# Fitting a minibinder to a Listeria 3D domain protein

This site poses a mixed chemical problem. Much of it consists of loops, where nonpolar side chains lie among charged groups and exposed backbone. A binder has to cover the greasy patches while offering new partners to the polar groups it takes away from water.

The target is a 3D domain-containing protein from Listeria, and the sequence shown may be just one domain of it. The binder is a helical minibinder of 91 residues.

Target sequence: MQVNTEKINKTRDIKKSENSAENDWQTGEFTAYYPANNALQGGTVTAKGDNLCDSLYYHGYQIVAAPPEIPFDTILEIEVDGQVIKAIVRDRGGAIKGNKFDIAMSNKANAYEFGRKNGRWRIVE

Starting design: PPPLFTPEEREEQVEAVRRFLERYPSFGKKPGYTAFAASVIFEPEDYSPEQREDALAALEWYVKRYPPKNREEAAILKLMLRILRNIVAEQ

Predicted structure:
């Protein structure tokens, strides 16, 4: 065990050392989904009744599907591709288990462009 | 209260749902009401009693608000409602 940032150095920017609470992040796998125009292709309505054709957001938080261990209405921060989004659990999927999440997007093209990515997440609320 | 299905009946009905979802994977895997309902039907023990009740309520609301437009959709939603009602009644 060691303290790596205690080395002093030599210059004017040294006192700007930063500490963060990055250890509450967990890794996860993120995909995206989109509303379809019929129920056989997944429909438009989340498990909590949100119509994704009306908005991808619930009270300003982006709608996601999360594993059942994470309660509905939990607020998350999700970091993928150097971007952080604030999200809320409003949905479930049969394949959304463990540390896998599905992010609501407006259409198939946007969801396809997002693809499948590794990232990080943490519970905020 | 006594169960509405025998274990064999439940297994047959769950298997019928599984076969339908193999034909229409988005119906059961893409997030939404139907995927939530399916997940509870296949793995009820992964959910609390309140979560099972939530899945039933969500599916009932969905079907009322967005009535199915074709016979296949109507049949599978009716079957899933029966299974979920049985699961909730047993707890």

All structures and shifts in binding are computed predictions, unconfirmed by experiment. Each candidate is made from and compared with the current lead, the best design so far, which at first is the starting design.

## Candidate 1

Q: What happens when the binder's loop residue Tyr24 changes to Gln?

A: The candidate ranks far worse. Tyr24 rests against target Leu40, and with Gln the model finds no reliable pose. A flexible, polar amide is probably a poor substitute for an aromatic ring as cover for leucine.

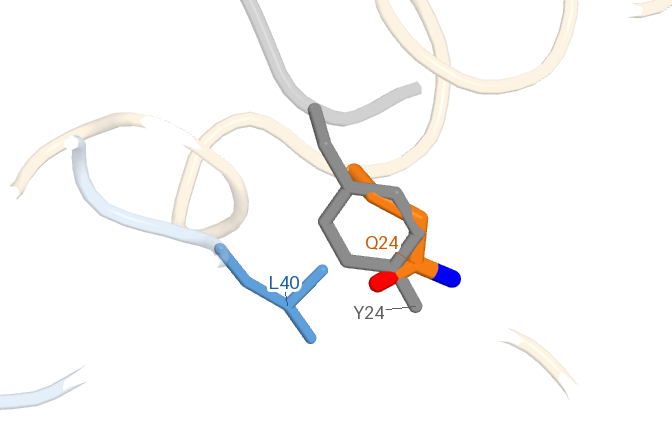
Tyr24 to Gln, overlaid on the lead's pose near target Leu40, with the old side chain gray, the new one orange and the target blue. Only one of the repeated predictions is pictured each time, with dashes for its possible hydrogen bonds; the text counts only contacts that most of the models share.

## Candidate 2

Q: How does Ser26 to Gly, in the binder's second helix, fare?

A: It is predicted to weaken binding greatly. Ser26 lies against target Gln41, whereas the Gly variant cannot be placed with confidence. Glycine removes the side chain and frees the backbone, which may loosen this helix.

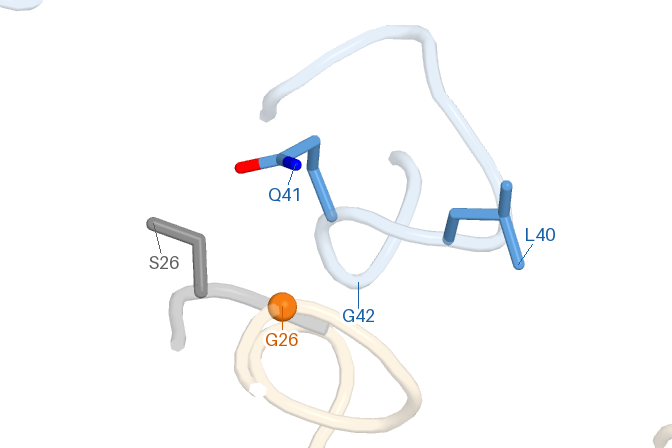
Ser26 to Gly, with target Leu40, Gln41 and Gly42.

## Candidate 3

Q: What does Pro31 to Ala do in the loop before the binder's third helix?

A: By the model, this candidate is far less likely to bind. Pro31 nestles among target Tyr33, Ala65, Asp91, Arg92, Gly93 and Asp102. No dependable complex emerges with Ala, suggesting that the proline ring both fills this space and holds the loop in shape.

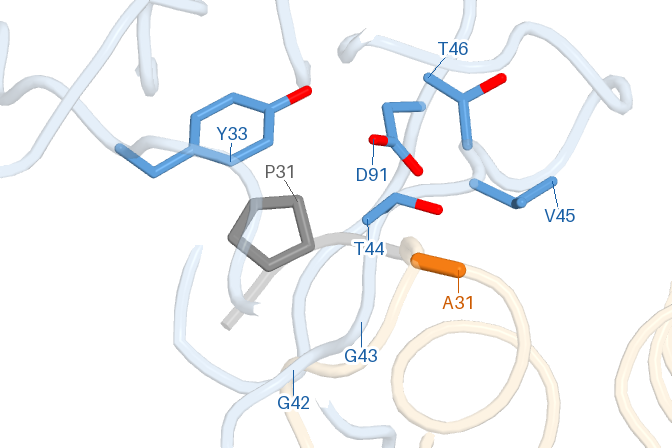
Pro31 to Ala on the lead's pose, with target residues including Tyr33, Val45 and Asp91.

## Candidate 4

Q: What follows from Gln51 to Tyr in the binder's fourth helix?

A: The design ranks much worse. Gln51 donates a hydrogen bond to the backbone of target Pro68, while the Tyr variant's placement is uncertain. A bulky, rigid ring probably cannot put its hydroxyl where the amide sits.

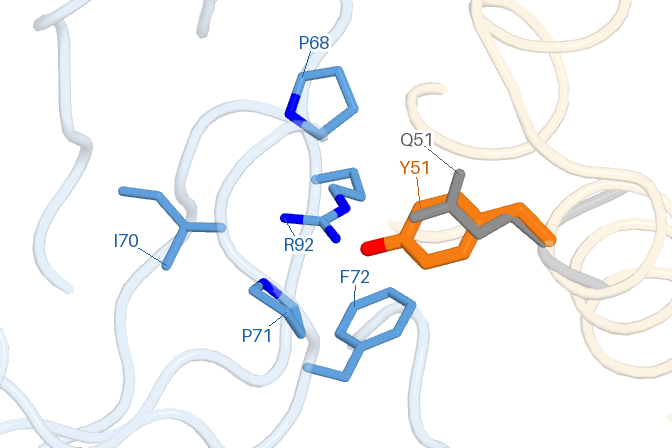
Gln51 to Tyr on the lead's pose, near target Pro68, Phe72 and Arg92.

## Candidate 5

Q: How does the binder respond to Asp46 to Arg, a charge reversal in a loop?

A: Binding is predicted to weaken sharply. Asp46 forms a salt bridge with target Lys97, and Arg leaves no convincing pose. The likely cause is that an attractive pair becomes two neighbouring positive charges.

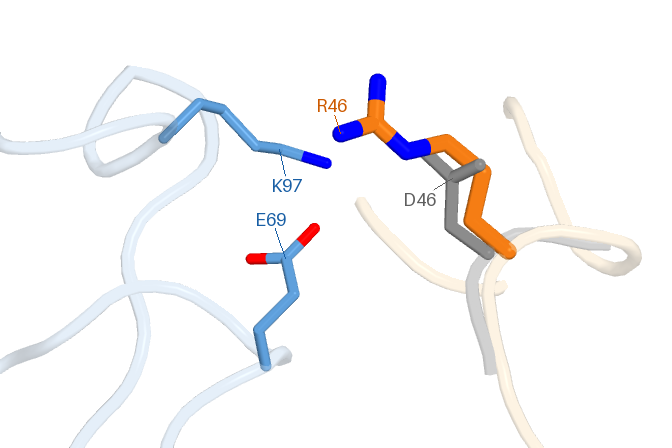
Asp46 to Arg on the lead's pose, with target Glu69 and Lys97.

## Candidate 6

Q: Where does Glu73 to Trp, in the binder's fifth helix, rank?

A: It ranks far worse. Glu73 touches target Ala39, but with Trp the model cannot settle on a complex. The large indole may be hard to accommodate, since the modest original contact does not itself explain such a drop.

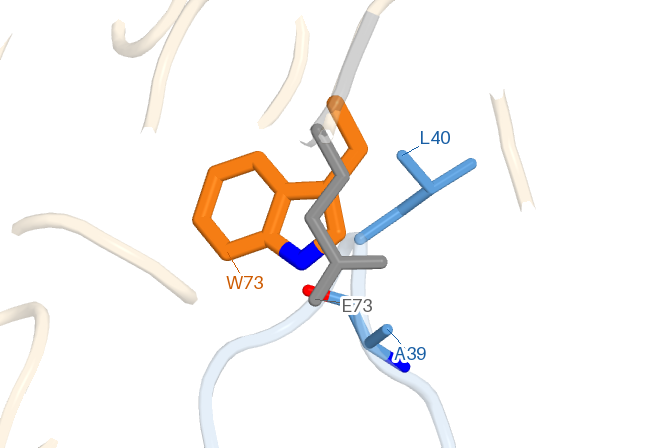
Glu73 to Trp beside target Ala39 and Leu40.

## Candidate 7

Q: Back in the binder's fourth helix, what does Gln51 to Pro do?

A: It makes the design much less likely to bind, by the model, and no trustworthy pose remains. Proline cannot donate glutamine's hydrogen bond to the backbone of target Pro68, and it may distort the helix. Together, the Tyr and Pro results suggest that the amide matters.

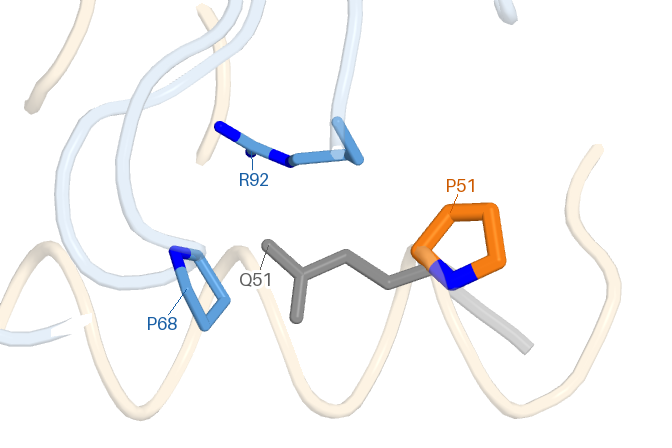
Gln51 to Pro, with target Pro68 and Arg92.

## Candidate 8

Q: What is the effect of Ala35 to Phe in the binder's third helix?

A: The change is predicted to weaken binding greatly. Ala35 sits against target Gly93, and the Phe variant has no clear docking position. Contact with glycine means a close approach to the target backbone, probably too close for a phenyl ring.

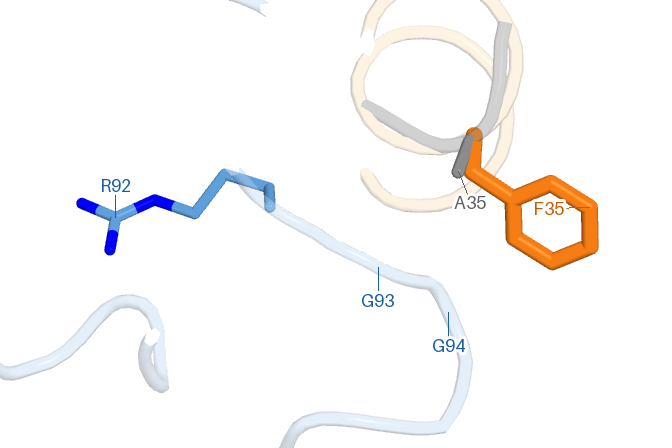
Ala35 to Phe on the lead's pose, beside target Arg92, Gly93 and Gly94.

## Candidate 9

Q: How does Lys30 to Asn, in a binder loop, compare with the current lead?

A: It ranks far worse. Lys30 lies along target Tyr33 and Gly42 and hydrogen bonds to the backbone of target Tyr34 and Gln41. Asn yields no reliable arrangement, plausibly because it is uncharged and too short to reach those carbonyls.

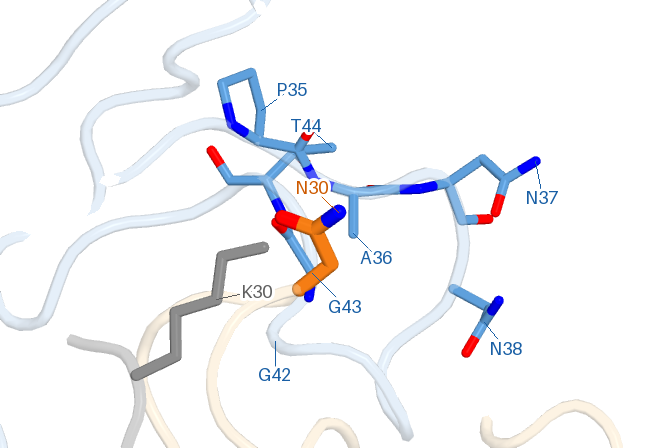
Lys30 to Asn on the lead's pose, with target residues including Ala36, Gly42 and Gly43.

## Candidate 10

Q: What comes of Phe36 to Met in the binder's third helix?

A: The model rates this candidate far less likely to bind. Phe36 fits against target Ala47, Phe72 and Arg92, while Met gives no well-defined complex. Both side chains are nonpolar, so the ring's flat, rigid shape seems to count.

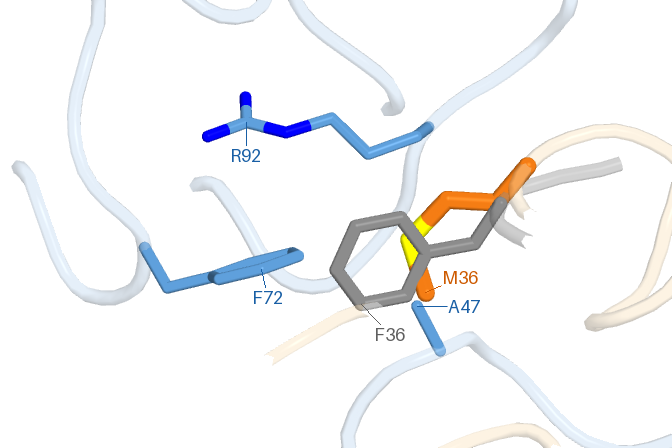
Phe36 to Met among target Ala47, Phe72 and Arg92.

## Candidate 11

Q: In the same binder helix, what does Tyr33 to Ala do?

A: It is predicted to strengthen binding greatly, and this candidate becomes the current lead. Binder Tyr33 leans on target Val45, whereas Ala33 makes a backbone-to-backbone hydrogen bond with it. Removing the ring apparently lets the main chains meet.

Other contacts shift too. Binder Lys30 gains packing against target Tyr34 and Gly43 but loses its hydrogen bond to the backbone of target Gln41. Binder Gln51 now presses against target Pro68, and binder Pro31 loses touch with target Gly93.

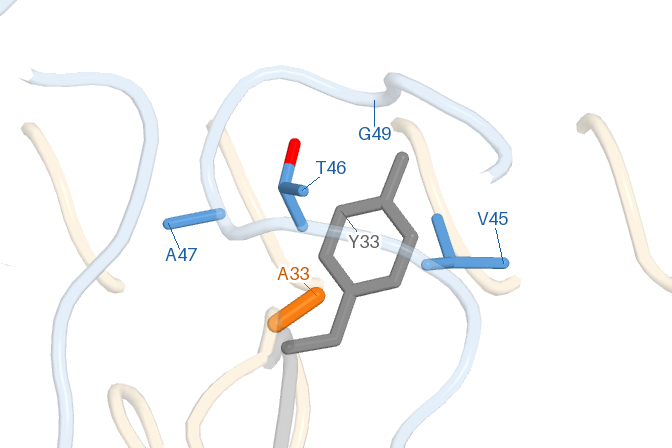
Binder Tyr33 to Ala, with target Val45, Thr46, Ala47 and Gly49.

## Candidate 12

Q: With Ala33 carried forward, how does Tyr47 to Ala fare in a binder loop?

A: It ranks far worse than the current lead. Tyr47 covers target Pro68, and the Ala variant cannot be docked reliably. Aromatic faces pair well with proline rings, and a methyl group probably leaves a gap.

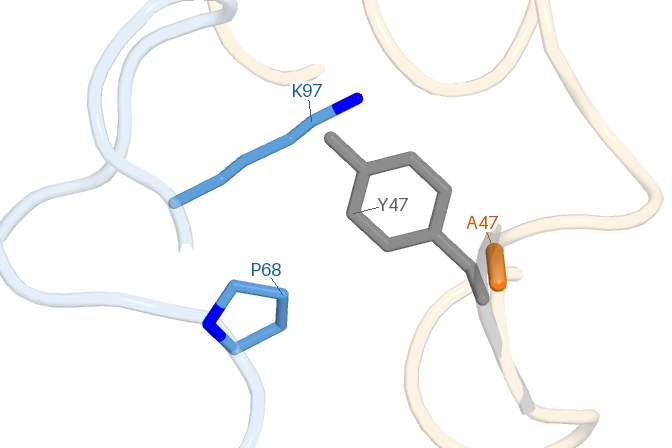
Tyr47 to Ala on the lead's pose, with target Pro68 and Lys97.

## Candidate 13

Q: What about Tyr47 to His at the same binder position?

A: This candidate is also much less likely to bind, by the model. His47 keeps the contact with target Pro68, but the salt bridge between binder Asp46 and target Lys97 disappears. The larger tyrosine may help to position that neighbouring charge pair.

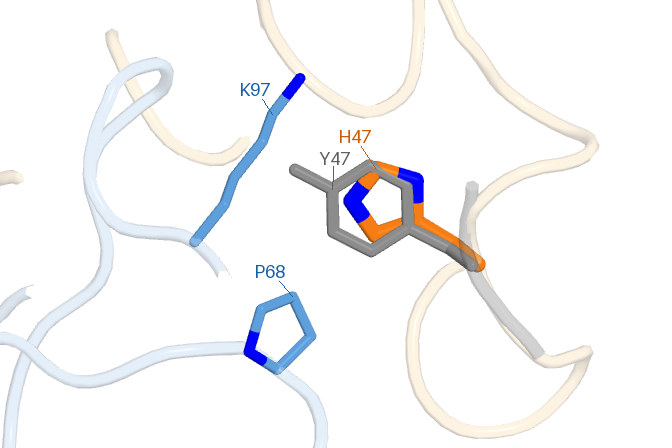
Tyr47 to His beside target Pro68 and Lys97.

## Candidate 14

Q: What follows from Ala33 to Gln in the binder's third helix?

A: Predicted binding weakens sharply. Ala33 shares a backbone hydrogen bond with target Val45, and Gln leaves the pose unresolved. Since both Tyr and Gln trail Ala, the close approach here appears to need a small side chain.

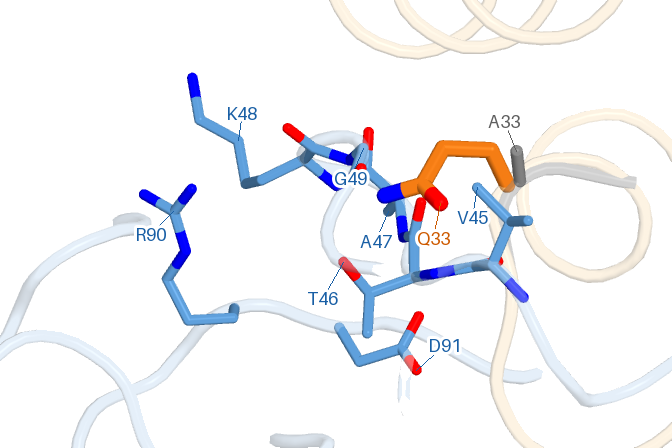
Ala33 to Gln on the lead's pose, with target residues including Val45, Ala47 and Asp91.

## Candidate 15

Q: How does Tyr66 to Phe, in a binder loop, rank?

A: It ranks worse. Tyr66 contacts target Val45 and hydrogen bonds to target Asn51. Phe keeps the first interaction but lacks the hydroxyl for the second, and binder Gln51 also loses its packing against target Pro68. The hydroxyl seems to add a useful polar anchor.

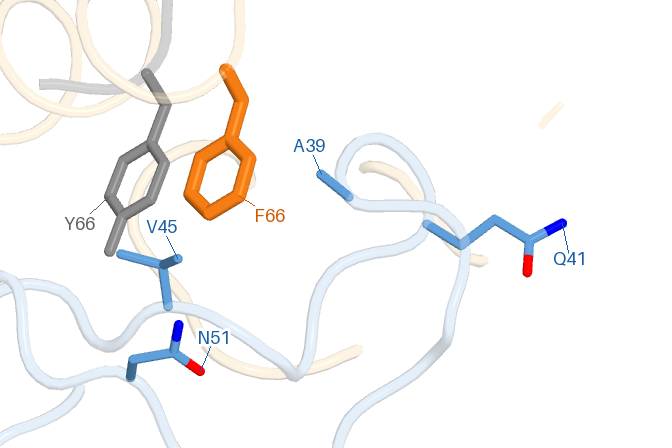
Tyr66 to Phe, with target Ala39, Gln41, Val45 and Asn51.

## Candidate 16

Q: What happens with Glu43 to Trp in the loop after the binder's third helix?

A: The design is far less likely to bind, by the model. Glu43 only grazes target Lys97, yet Trp produces no credible pose. So light a contact does not explain the result, though added bulk or lost negative charge near the lysine could contribute.

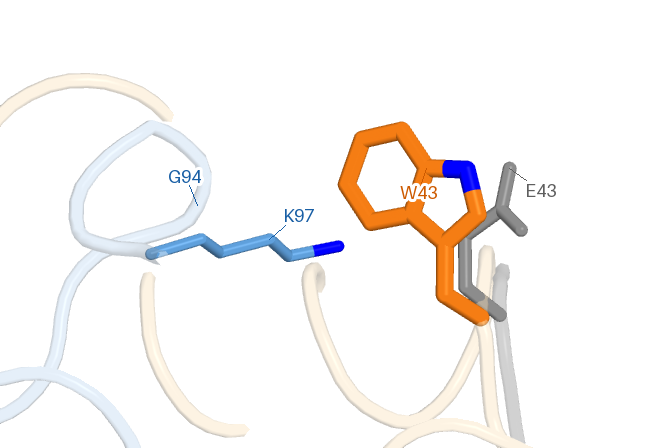
Glu43 to Trp near target Gly94 and Lys97.

## Candidate 17

Q: What is the effect of Ala35 to Gly in the binder's third helix?

A: The candidate ranks better and becomes the current lead. Ala and Gly alike just brush target Gly94, so the local contacts offer little explanation. Elsewhere, binder Asp46 gains packing against target Lys97. Removing the methyl may let the helix settle closer, which would fit the poor result with Phe here.

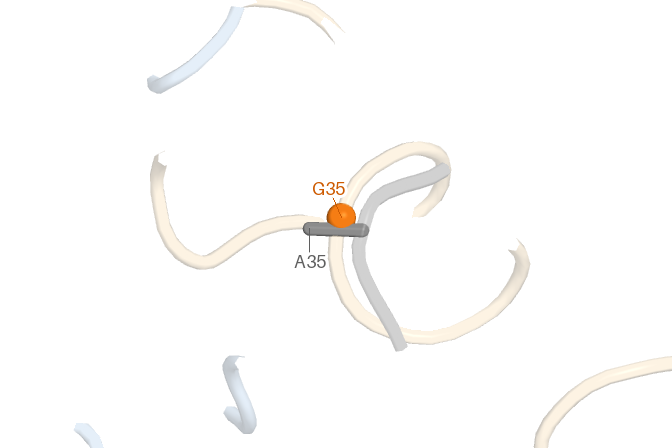
Ala35 to Gly, with no target residue near enough to be drawn.

## Candidate 18

Q: With Ala33 and Gly35 in place, how does Glu73 to His fare in the binder's fifth helix?

A: It ranks about the same, so the current lead keeps Glu73. In that lead, Glu73 touches target Leu40, whereas His makes no lasting target contact. Binder Phe20 and Tyr24 also let go of Leu40, and binder Ser26 leaves target Gln41.

In exchange, binder Tyr62 hydrogen bonds to the backbone of target Ala39, binder Tyr66 rests on that alanine, and binder Lys69 meets target Leu40. These gains and losses may roughly cancel.

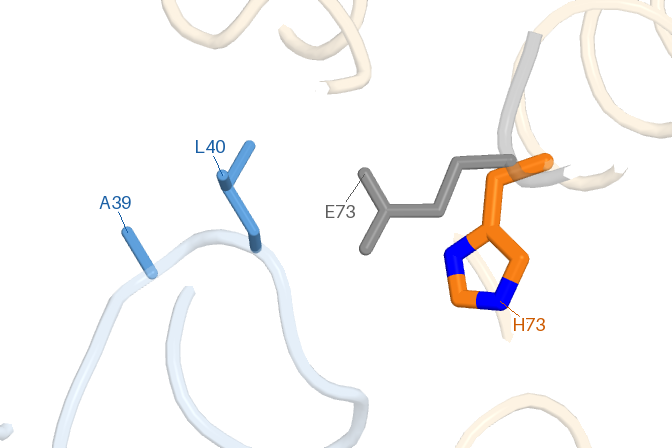
Glu73 to His, with target Ala39 and Leu40.

## The resulting design

The best design overall is candidate 17, which carries Tyr33 to Ala and Ala35 to Gly. It ranks far better than the start, and its interface is predicted with confidence.

Final design: PPPLFTPEEREEQVEAVRRFLERYPSFGKKPGATGFAASVIFEPEDYSPEQREDALAALEWYVKRYPPKNREEAAILKLMLRILRNIVAEQ

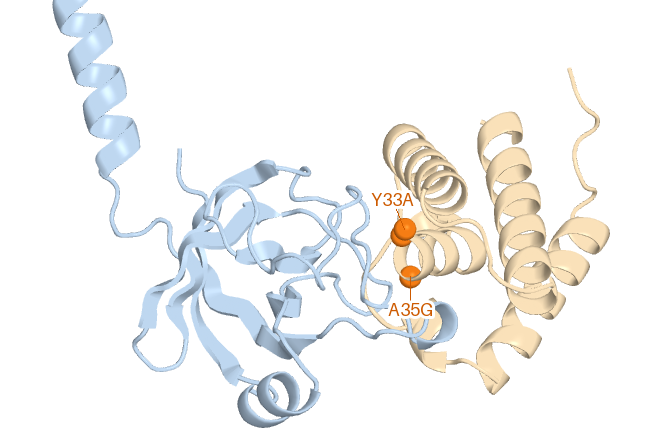
The whole final complex, with the target pale blue, the binder pale orange and the changes Tyr33 to Ala and Ala35 to Gly as orange spheres.

## What this target wants from a binder

The predictions favor a close meeting of backbones, with binder Gly32 hydrogen bonding to target Asp91 and Arg92, and binder Ala33 to target Val45. Small residues suit this stretch of the binder: Ala at 33 and Gly at 35. Alongside them, the model prefers a long Lys30 reaching the backbone of target Tyr34, a rigid Pro31 against target Tyr33, and an aromatic Phe36 against target Ala47, Phe72 and Arg92.

Further out, the predictions favor binder tyrosines at 24, 47 and 66, covering target Leu40, Pro68 and Val45 respectively, with the last also bonding to target Asn51. Binder Ser26 suits target Gln41, and the amide of binder Gln51 suits the backbone of target Pro68. Acidic side chains are preferred at binder positions 43 and 46, both of which form salt bridges with target Lys97 in the final model.

By the same predictions, a binder should avoid bulk at 33 and 35, Trp at 43 or 73, positive charge at 46, Gly at 26, Tyr or Pro at 51, and replacements that give up the ring at 24, 31 or 36 or shrink it at 47.